A binder for this site on ribonuclease VapC, from a Candidatus Bathyarchaeota archaeon, has to cover leucine, isoleucine and valine side chains that lie among acidic and basic ones. The chemical problem is to shield those nonpolar groups from water without leaving the neighboring charges buried and unpaired. All structures and outcomes described here come from a computational model and remain unverified by experiment.

Target sequence: MQTVILDSNILVKLVANEPGSDEVRKHIEALLEGGSDLYTVDLALLEALNALWKHAKLSGDLDESEALNASEDLIQIYTRLNILESKMLYREVLELALSLNITVYDALYIAATRKLGAKLYTADRRLRDIASRYVIMLET

Starting binder sequence: MASFLDFLSSEEVREFDTIIIKYLLIKRSSDLSDDEIEEEIKALLKKNEEKIKEFAKAAAESGDDSEDEKFLRLLVELLERQ

Modelled complex:
């Protein structure tokens, strides 16, 4: 039984076809089957929506209808996860960002992971490299 | 109006949410054929058949029209096709 914090890039891989999406979906299925508690942060929804916007308007690999359909699945998954609200973490987030010289956006995921004694699941190598010094990362 | 889930235990809600998430993930598989996706959904529903029937009974008594009830109706319909 483990607690896992999902980064927004994991959420995007659940509803869009990016490199590694099928592996991530299978991994999430396995975590659910094993009874893991899945969390994310409130910020992750907006970050994931922004990623869908980029798929439609910058990369062009989704049309607008496909991006909207993906967002419908995204909200259904997101609302069924456990959500940590940034307002409940604000002080630790800013303290970490200042002391570690990182963005508050990165610090939010680190703070959430530490608060729960969780493992952080991210497909962003930059965040993984930063966070691995301070929290346990979910092995893939 | 409130969802029928508002009247269930936290564990029951968690079980329902898990079924919905698994369903959505299976449907989004890009490395499975349509037949393989259908078989995976069939297996998910069979494994959870008794819980789905319990949720359906609770929803019928509440008379709600929430997104949660819409998903539940979909699951019941798919289960009955087996």
């Amino acid at each position: 039984m483990q607690t896992v914090i999902l980064d927004s890039n994991i959420l995007v891989k659940l509803v869009a076809n990016e490199p590694g999406s099928d592996e991530v979906r299978k991994h999430i299925e396995a975590l659910l089957e094993g009874g893991s508690d899945l969390y994310t942060v409130d910020l992750a929804l907006l970050e994931a929506l922004n990623a869908l916007w980029k798929h439609a308007k910058l990369s062009g690999d989704l049309d607008e209808s496909e991006a909207l359909n993906a967002s419908e699945d995204l909200i259904q998954i997101y609302t069924r996860l456990n959500i940590l609200e940034s307002k409940m973490l604000y002080r630790e987030v800013l303290e970490l960002a200042l002391s570690l010289n990182i963005t508050v956006y990165d610090a939010l995921y680190i703070a959430a992971t530490r608060k729960l004694g969780a493992k952080l699941y991210t497909a962003d190598r930059r965040l993984r490299d930063i966070a691995s010094r301070y929290v346990i990362m979910l092995e893939t | 109006m409130a969802s029928f889930l508002d009247f269930l235990s936290s564990e029951e809600v968690r079980e329902f949410d898990t079924i919905i998430i698994k369903y959505l993930l299976i449907k989004r598989s890009s490395d499975l054929s349509d037949d393989e996706i259908e078989e995976e959904i069939k297996a998910l529903l069979k494994k959870n058949e008794e819980k789905i029937k319990e949720f359906a009974k609770a929803a019928a008594e509440s008379g709600d029209d929430s997104e949660d009830e819409k998903f539940l109706r979909l699951l019941v319909e798919l289960l009955e096709r087996q």

The binder has 82 residues and meets the target mainly through its first helix and the following loop, with further contacts from its second and third helices. Each step makes replacements in the template, the best binder so far. Residues of the target are labeled as such, and all others belong to the binder.

Step 1 changes L to P at position 24 and S to N at position 30. L24, in the first helix, grazes target D73, Q76 and I77, while S30, in the loop, hydrogen-bonds to target D22. Versus the template, this variant is probably the weaker binder. P24 rests on target D73 and I77, and N30 trades the side-chain bond to target D22 for one to target N17. Proline lacks the amide hydrogen that a helix needs, which may outweigh its new packing.

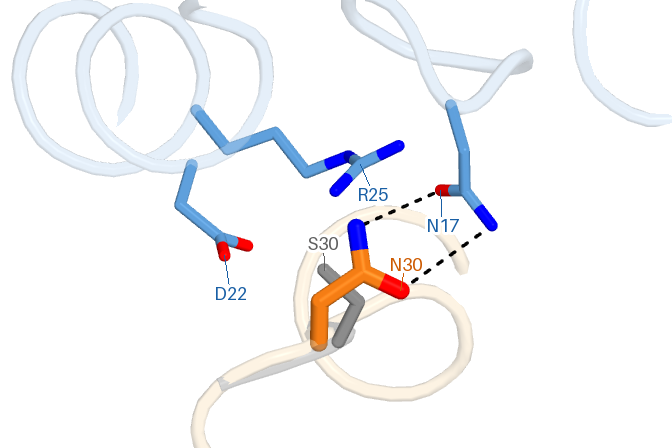
S to N at position 30 near target N17, D22 and R25, with the old side chain gray, the new one orange and target residues blue. Throughout, dashed lines are the polar contacts of just the one model drawn; only those that persist from model to model count as bonds in the text.

Step 2 changes F to K at position 16, D to S at 17, I to L at 21 and F to K at 71. F16 skims target R80, D17 forms a salt bridge with it, I21 lies against target L32 and R80, and F71 rests on target Q76. The resulting binder is predicted to be much looser than the template. It docks differently, with K16 and S17 by target R25, L21 on target L14 and I77, and K71 paired with target E29 and E33. Dismantling the contacts around target R80 plausibly frees the helix to move.

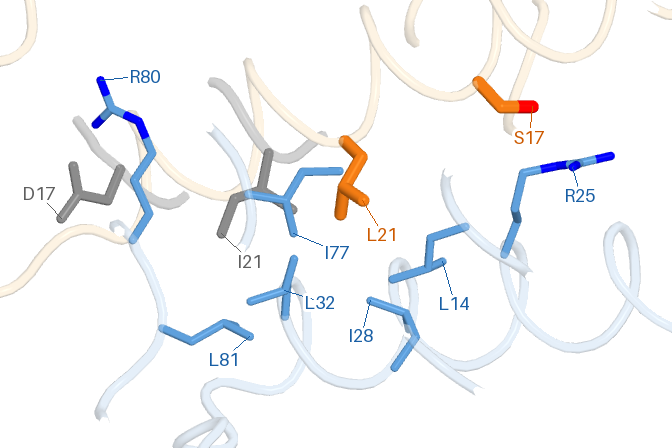
I to L at position 21 and D to S at 17, with target L14, R25, L32, I77 and R80.

Step 3 changes L to Y at position 25 and R to F at 28. L25 nestles among target L14, I28 and E29. R28 lies along target V15, R25 and A70, hydrogen-bonds to the target backbone and pairs with target D73. If these replacements are made, binding is likely to be far poorer. The model finds no reliable placement for the variant. The rings may fit badly here, and phenylalanine cannot supply arginine's polar bonds.

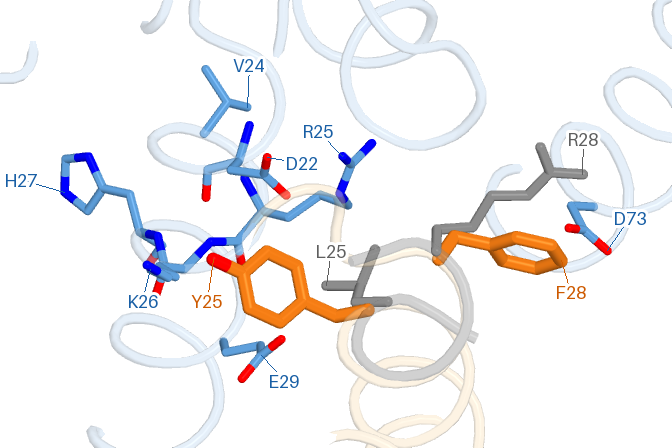
R to F at position 28 and L to Y at 25, laid onto the template's pose near target R25, E29 and D73.

Step 4 changes S to Q at both positions 29 and 30. S29 only brushes target D22 and R25, whereas S30 hydrogen-bonds to target D22. Versus the template, the variant is probably an equally good binder. Q29 contacts target D22 and K26 and hydrogen-bonds to target R25, while Q30 reaches target N17 and keeps just the backbone bond to target D22. Gains and losses may cancel, and the template stays.

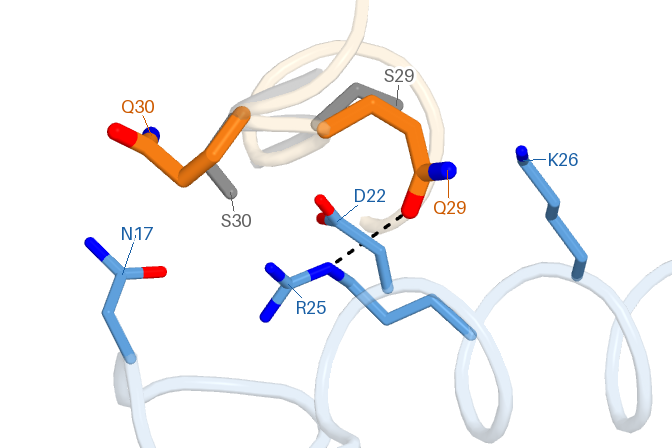
S to Q at positions 29 and 30, with target N17, D22, R25 and K26.

Step 5 changes S to A at position 10, which has no lasting target contact, and E to D at 67, in the third helix, which grazes target Q76. The resulting binder is predicted to be tighter than the template. D67 hydrogen-bonds to target Q76, perhaps because the shorter side chain holds its carboxylate in a better place. A10 makes no steady contact but could stabilize the first helix. Both are carried forward.

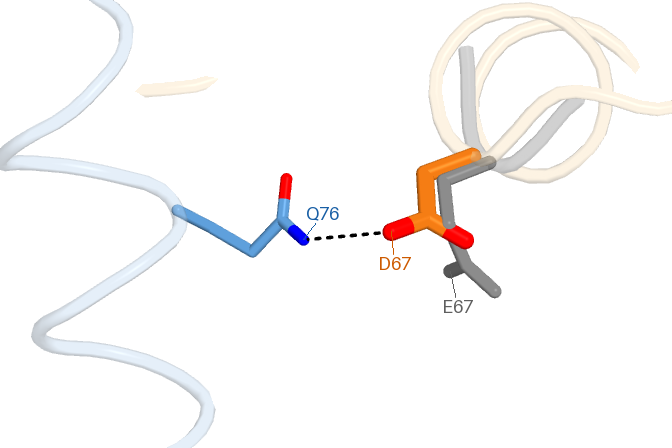
E to D at position 67, with target Q76.

Step 6 changes D to Q at position 17 and I to Y at 21. D17 pairs with target R80, and I21 sits against target L32 and R80. With these replacements, binding is likely to be much poorer. Q17 offers target R80 only a neutral hydrogen bond. Y21 adds contact with target I77 and bonds to the backbone of target R80 and L81, but K47 in the second helix loses its salt bridge to target E33. The missing charge and the bulkier ring may both contribute.

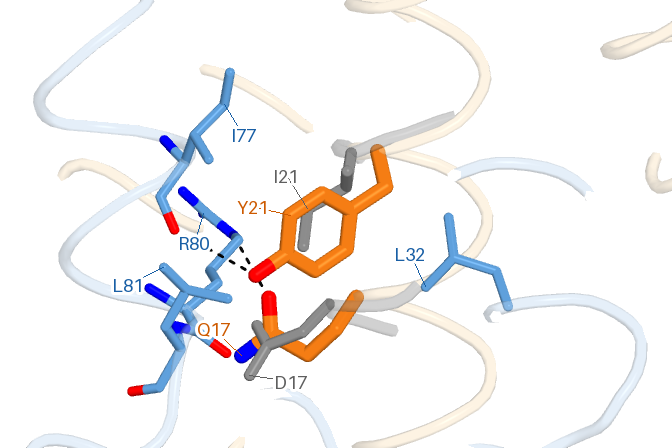
I to Y at position 21 and D to Q at 17, with target L32, I77, R80 and L81.

Step 7 changes R to T at position 14, I to L at 26, R to L at 28 and D to E at 68. R14 has no steady contact in this template, I26 skims target E29, and R28 and D68 pair with target D73 and R80, respectively. Versus the template, the variant is probably the weaker binder. T14 and L26 have no regular partners, and E68 preserves its salt bridge. L28 still lies on target V15 and R25, but meets target D73 without a compensating charge, which is the likeliest cost.

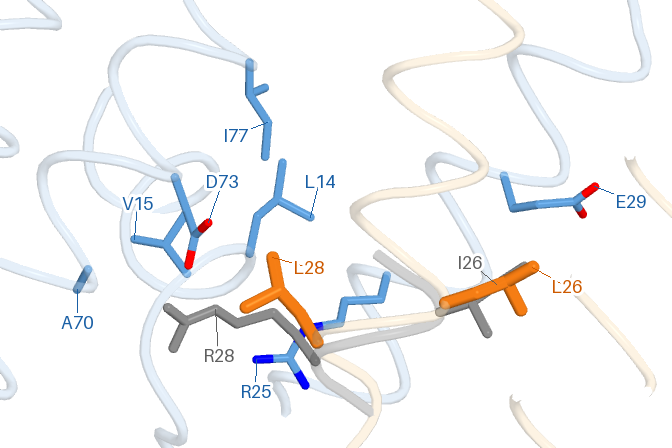
R to L at position 28 and I to L at 26, with target V15, R25, E29 and D73.

Step 8 changes L to W at position 24 and D to R at 68. L24 lightly touches target D73, Q76 and I77, and D68 pairs with target R80. The resulting binder is predicted to be far looser than the template. No dependable pose emerges. Tryptophan may crowd the target helix, and the charge reversal would turn attraction to target R80 into repulsion.

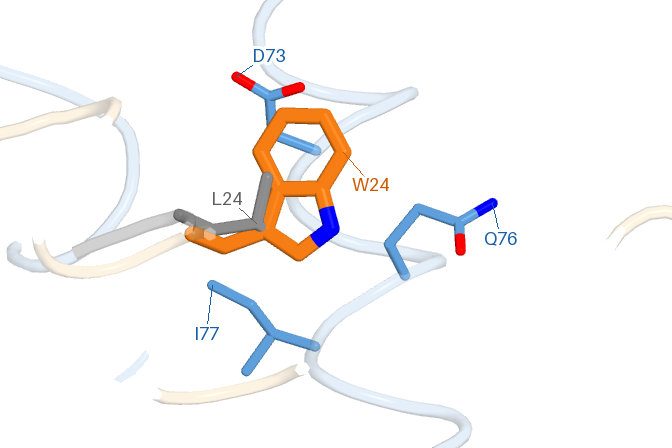
L to W at position 24, with target D73, Q76 and I77.

Step 9 changes K to H at position 22, R to V at 28, S to R at 30 and D to H at 31. K22 covers target L32 and pairs with target E33, R28 spans target V15 and D73, S30 and D31 hydrogen-bond to target D22, and D31 also pairs with target K26. If all four are made, binding is likely to be much poorer. H22 touches target E29 and E33, and V28 only target D73. R30 and H31 find new hydrogen bonds, but these apparently cannot offset the lost salt bridges or the third helix's lost contact with target Q76.

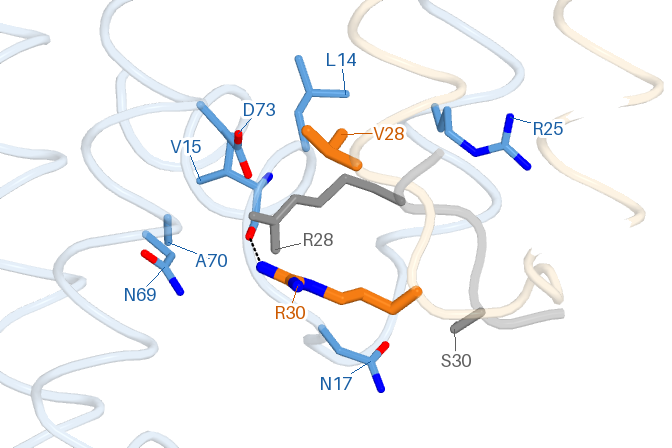
R to V at position 28 and S to R at 30, with target V15, N17, R25 and D73.

Step 10 changes L to R at position 5, T to I at 18, S to R at 29 and D to A at 64. L5 and D64 have no lasting target contacts, T18 rests on target L32, and S29 brushes target D22 and R25. Versus the template, this variant is probably the stronger binder. I18 gives target L32 a fully nonpolar partner, and R29 lies along target R25 and K26, while A64 has no steady partner. Better packing may outweigh the like charges that R29 and R5 bring near target K26 and R80, respectively, though no single replacement can be credited. All four enter the template.

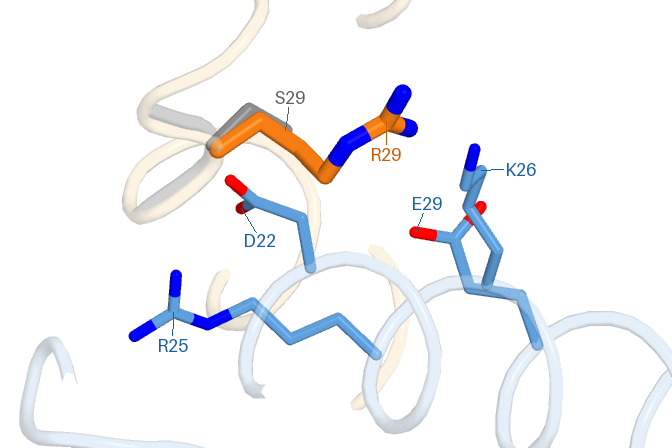
S to R at position 29, with target D22, R25, K26 and E29.

Step 11 changes R to Q at position 5 and D to G at 31. R5 is near target R80, while D31 lies against target D22 and pairs with target K26. The resulting binder is predicted to be looser than the template. Q5 only grazes target R80, and G31 retains just the backbone bond to target D22. Relief of like-charge contacts is apparently not enough, perhaps because glycine gives up side-chain contact and makes the loop more flexible.

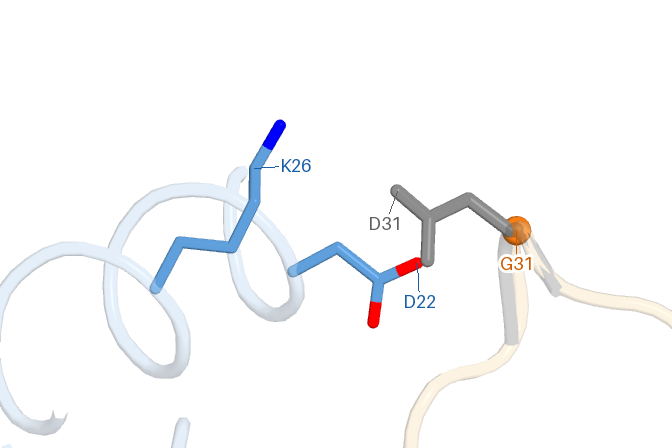
D to G at position 31, with target D22 and K26.

Step 12 changes I to E at position 20, I to H at 26, R to E at 29 and D to H at 31. I20 rests on target R80, I26 skims target E29, R29 lies along target R25 and K26, and D31 contacts target D22 and K26. With these replacements, binding is likely to be far poorer. E20 pairs with target R80, H26 bonds to target E29, and H31 bonds to target D22. However, the glutamate at 29 scarcely reaches the target, and D67 and F71 leave target Q76. The lost contacts may be worth more than the new polar ones.

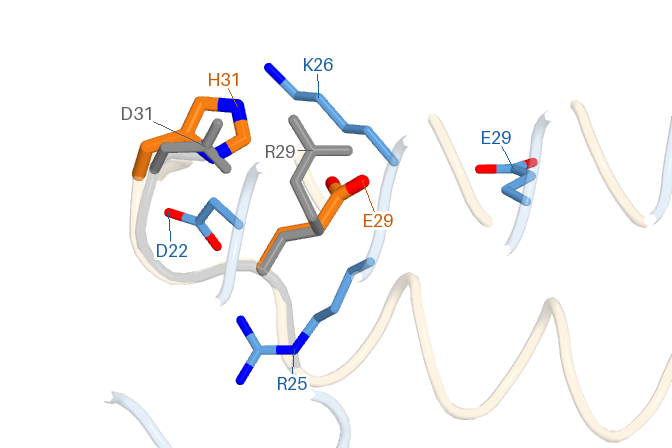
D to H at position 31 and R to E at 29, with target D22, R25 and K26.

Step 13 changes R to K at position 14 and E to R at 40, in the second helix. Neither old residue touches the target consistently in this template. Versus the template, the variant is probably just as good a binder. K14 pairs with target D37, R40 finds no steady partner, and D31 loses its salt bridge to target K26. One peripheral ion pair seems to substitute for another, and the template is kept.

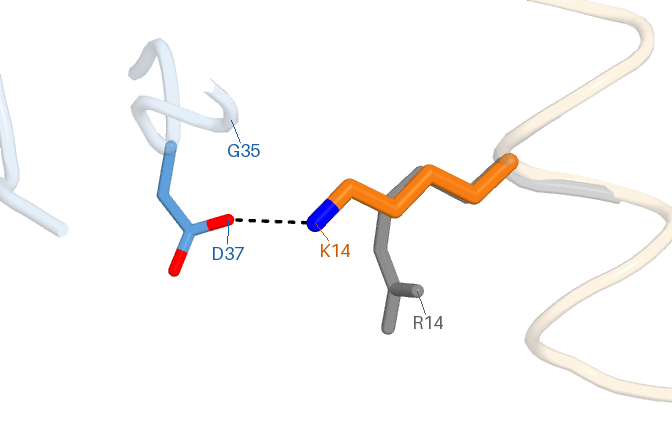
R to K at position 14, with target G35 and D37.

Step 14 changes I to V at position 20 and K to L at 22. I20 lies on target R80, while K22 covers target L32 and pairs with target E33. The resulting binder is predicted to be looser than the template. It adopts another pose, with V20 on target E29 and L22 on target Q76 and I77. Without the lysine's charge, the helix may lose a cue that sets its orientation.

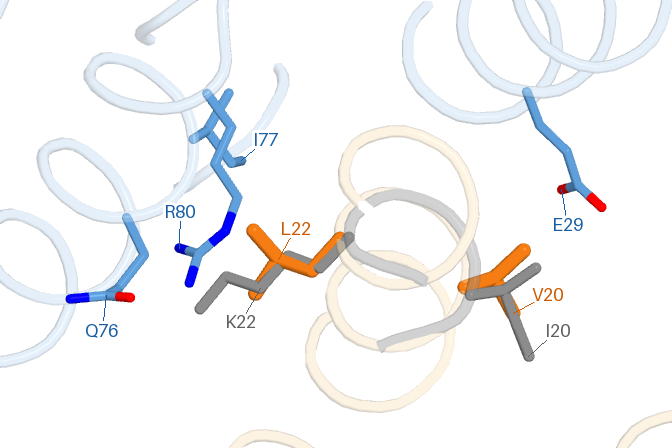
K to L at position 22 and I to V at 20, with the old binder laid onto the new pose near target E29, Q76, I77 and R80.

Step 15 changes L to K at position 25 and R to F at 28. L25 sits among target L14, I28 and E29, and R28 links target V15, R25 and D73. If these replacements are made, binding is likely to be much poorer. The binder slides, and I21 leaves target L32 and R80. K25 pairs with target E29 but abandons target L14 and I28, while F28 spreads over target V15 to N17 and R25 without pairing with target D73. As in step 3, the loss of both original side chains appears to unseat the helix.

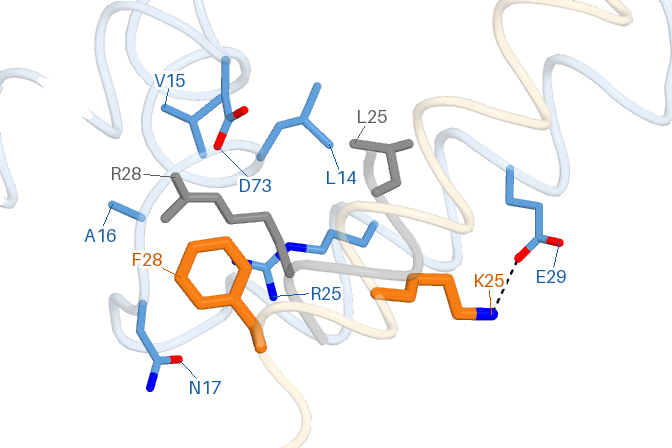
R to F at position 28 and L to K at 25, with target L14, V15, R25, E29 and D73.

Step 16 changes E to Q at position 11, K to L at 22, E to K at 50 and F to M at 71. E11 and E50 lack steady target contacts, K22 meets target L32 and E33, and F71 rests on target Q76. Versus the template, the variant is probably the weaker binder. The pose changes, leaving Q11 grazing target N17, M71 grazing target E33 and K50 without a partner. L22 lands on target Q76 and I77, as in step 14, which points to this shared replacement as a likely cause.

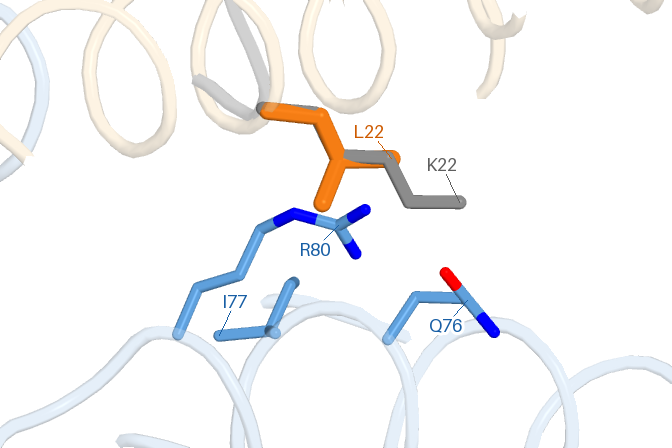
K to L at position 22, with the old binder laid onto the new pose near target Q76, I77 and R80.

Step 17 changes D to L at position 17, I to T at 18, I to V at 20 and I to K at 21. D17 pairs with target R80, and the three isoleucines together cover target L32 and R80. The resulting binder is predicted to be far looser than the template. The model cannot place it with confidence. A plausible reason is that target R80 loses an acidic partner and faces a lysine, while the nonpolar cover of target L32 shrinks.

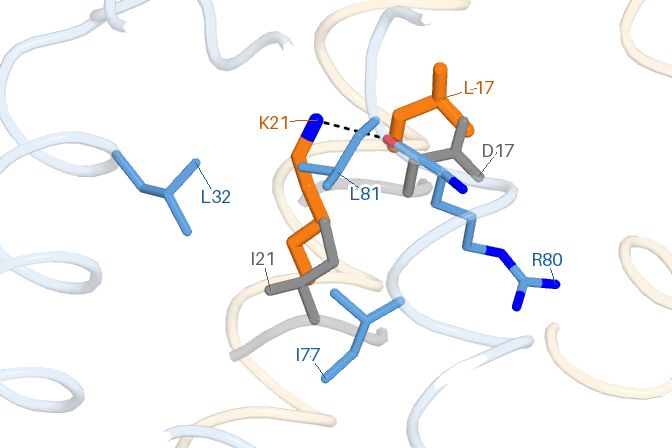
I to K at position 21 and D to L at 17, with target L32, I77, R80 and L81.

The best design overall is the one from step 10, which carries R5, A10, I18, R29, A64 and D67. It is predicted to bind better than the starting design, and its interface is modeled with confidence.

Final binder sequence: MASFRDFLSAEEVREFDIIIIKYLLIKRRSDLSDDEIEEEIKALLKKNEEKIKEFAKAAAESGADSDDEKFLRLLVELLERQ

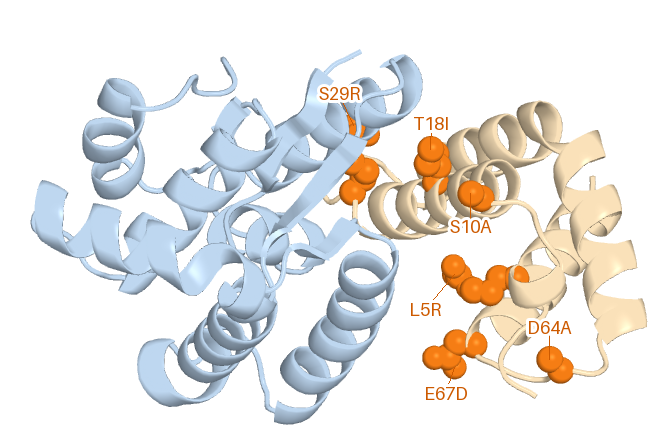
The final complex, with the target pale blue, the binder pale orange and side chains that differ from the start as orange spheres.

The predictions favor a first helix with aliphatic side chains at its center and matched charges around them, although every step combines replacements and individual roles are therefore inferred. Isoleucines at 18, 20 and 21 cover target L32 and the stem of target R80, and leucines at 24 and 25 meet target I77, L14 and I28. Acids at 17 and 68 answer the charge of target R80. K22 and R28 each combine a long stem for packing with a positive tip, for target E33 and D73, respectively, and K47 also pairs with target E33. In the loop, the favored arrangement has a long side chain at 29 against target K26, backbone hydrogen bonds from 30 and 31 to target D22, and aspartate at 31. D67 and F71 hold target Q76 from the third helix.

The model disfavors variants that put proline at 24, place aromatic rings at 21, 24, 25 or 28, put lysine at 21 or 25, or remove the native charge at 17, 22, 28, 31 or 68. New hydrogen bonds and salt bridges do not rescue the predicted binding when these established contacts are given up.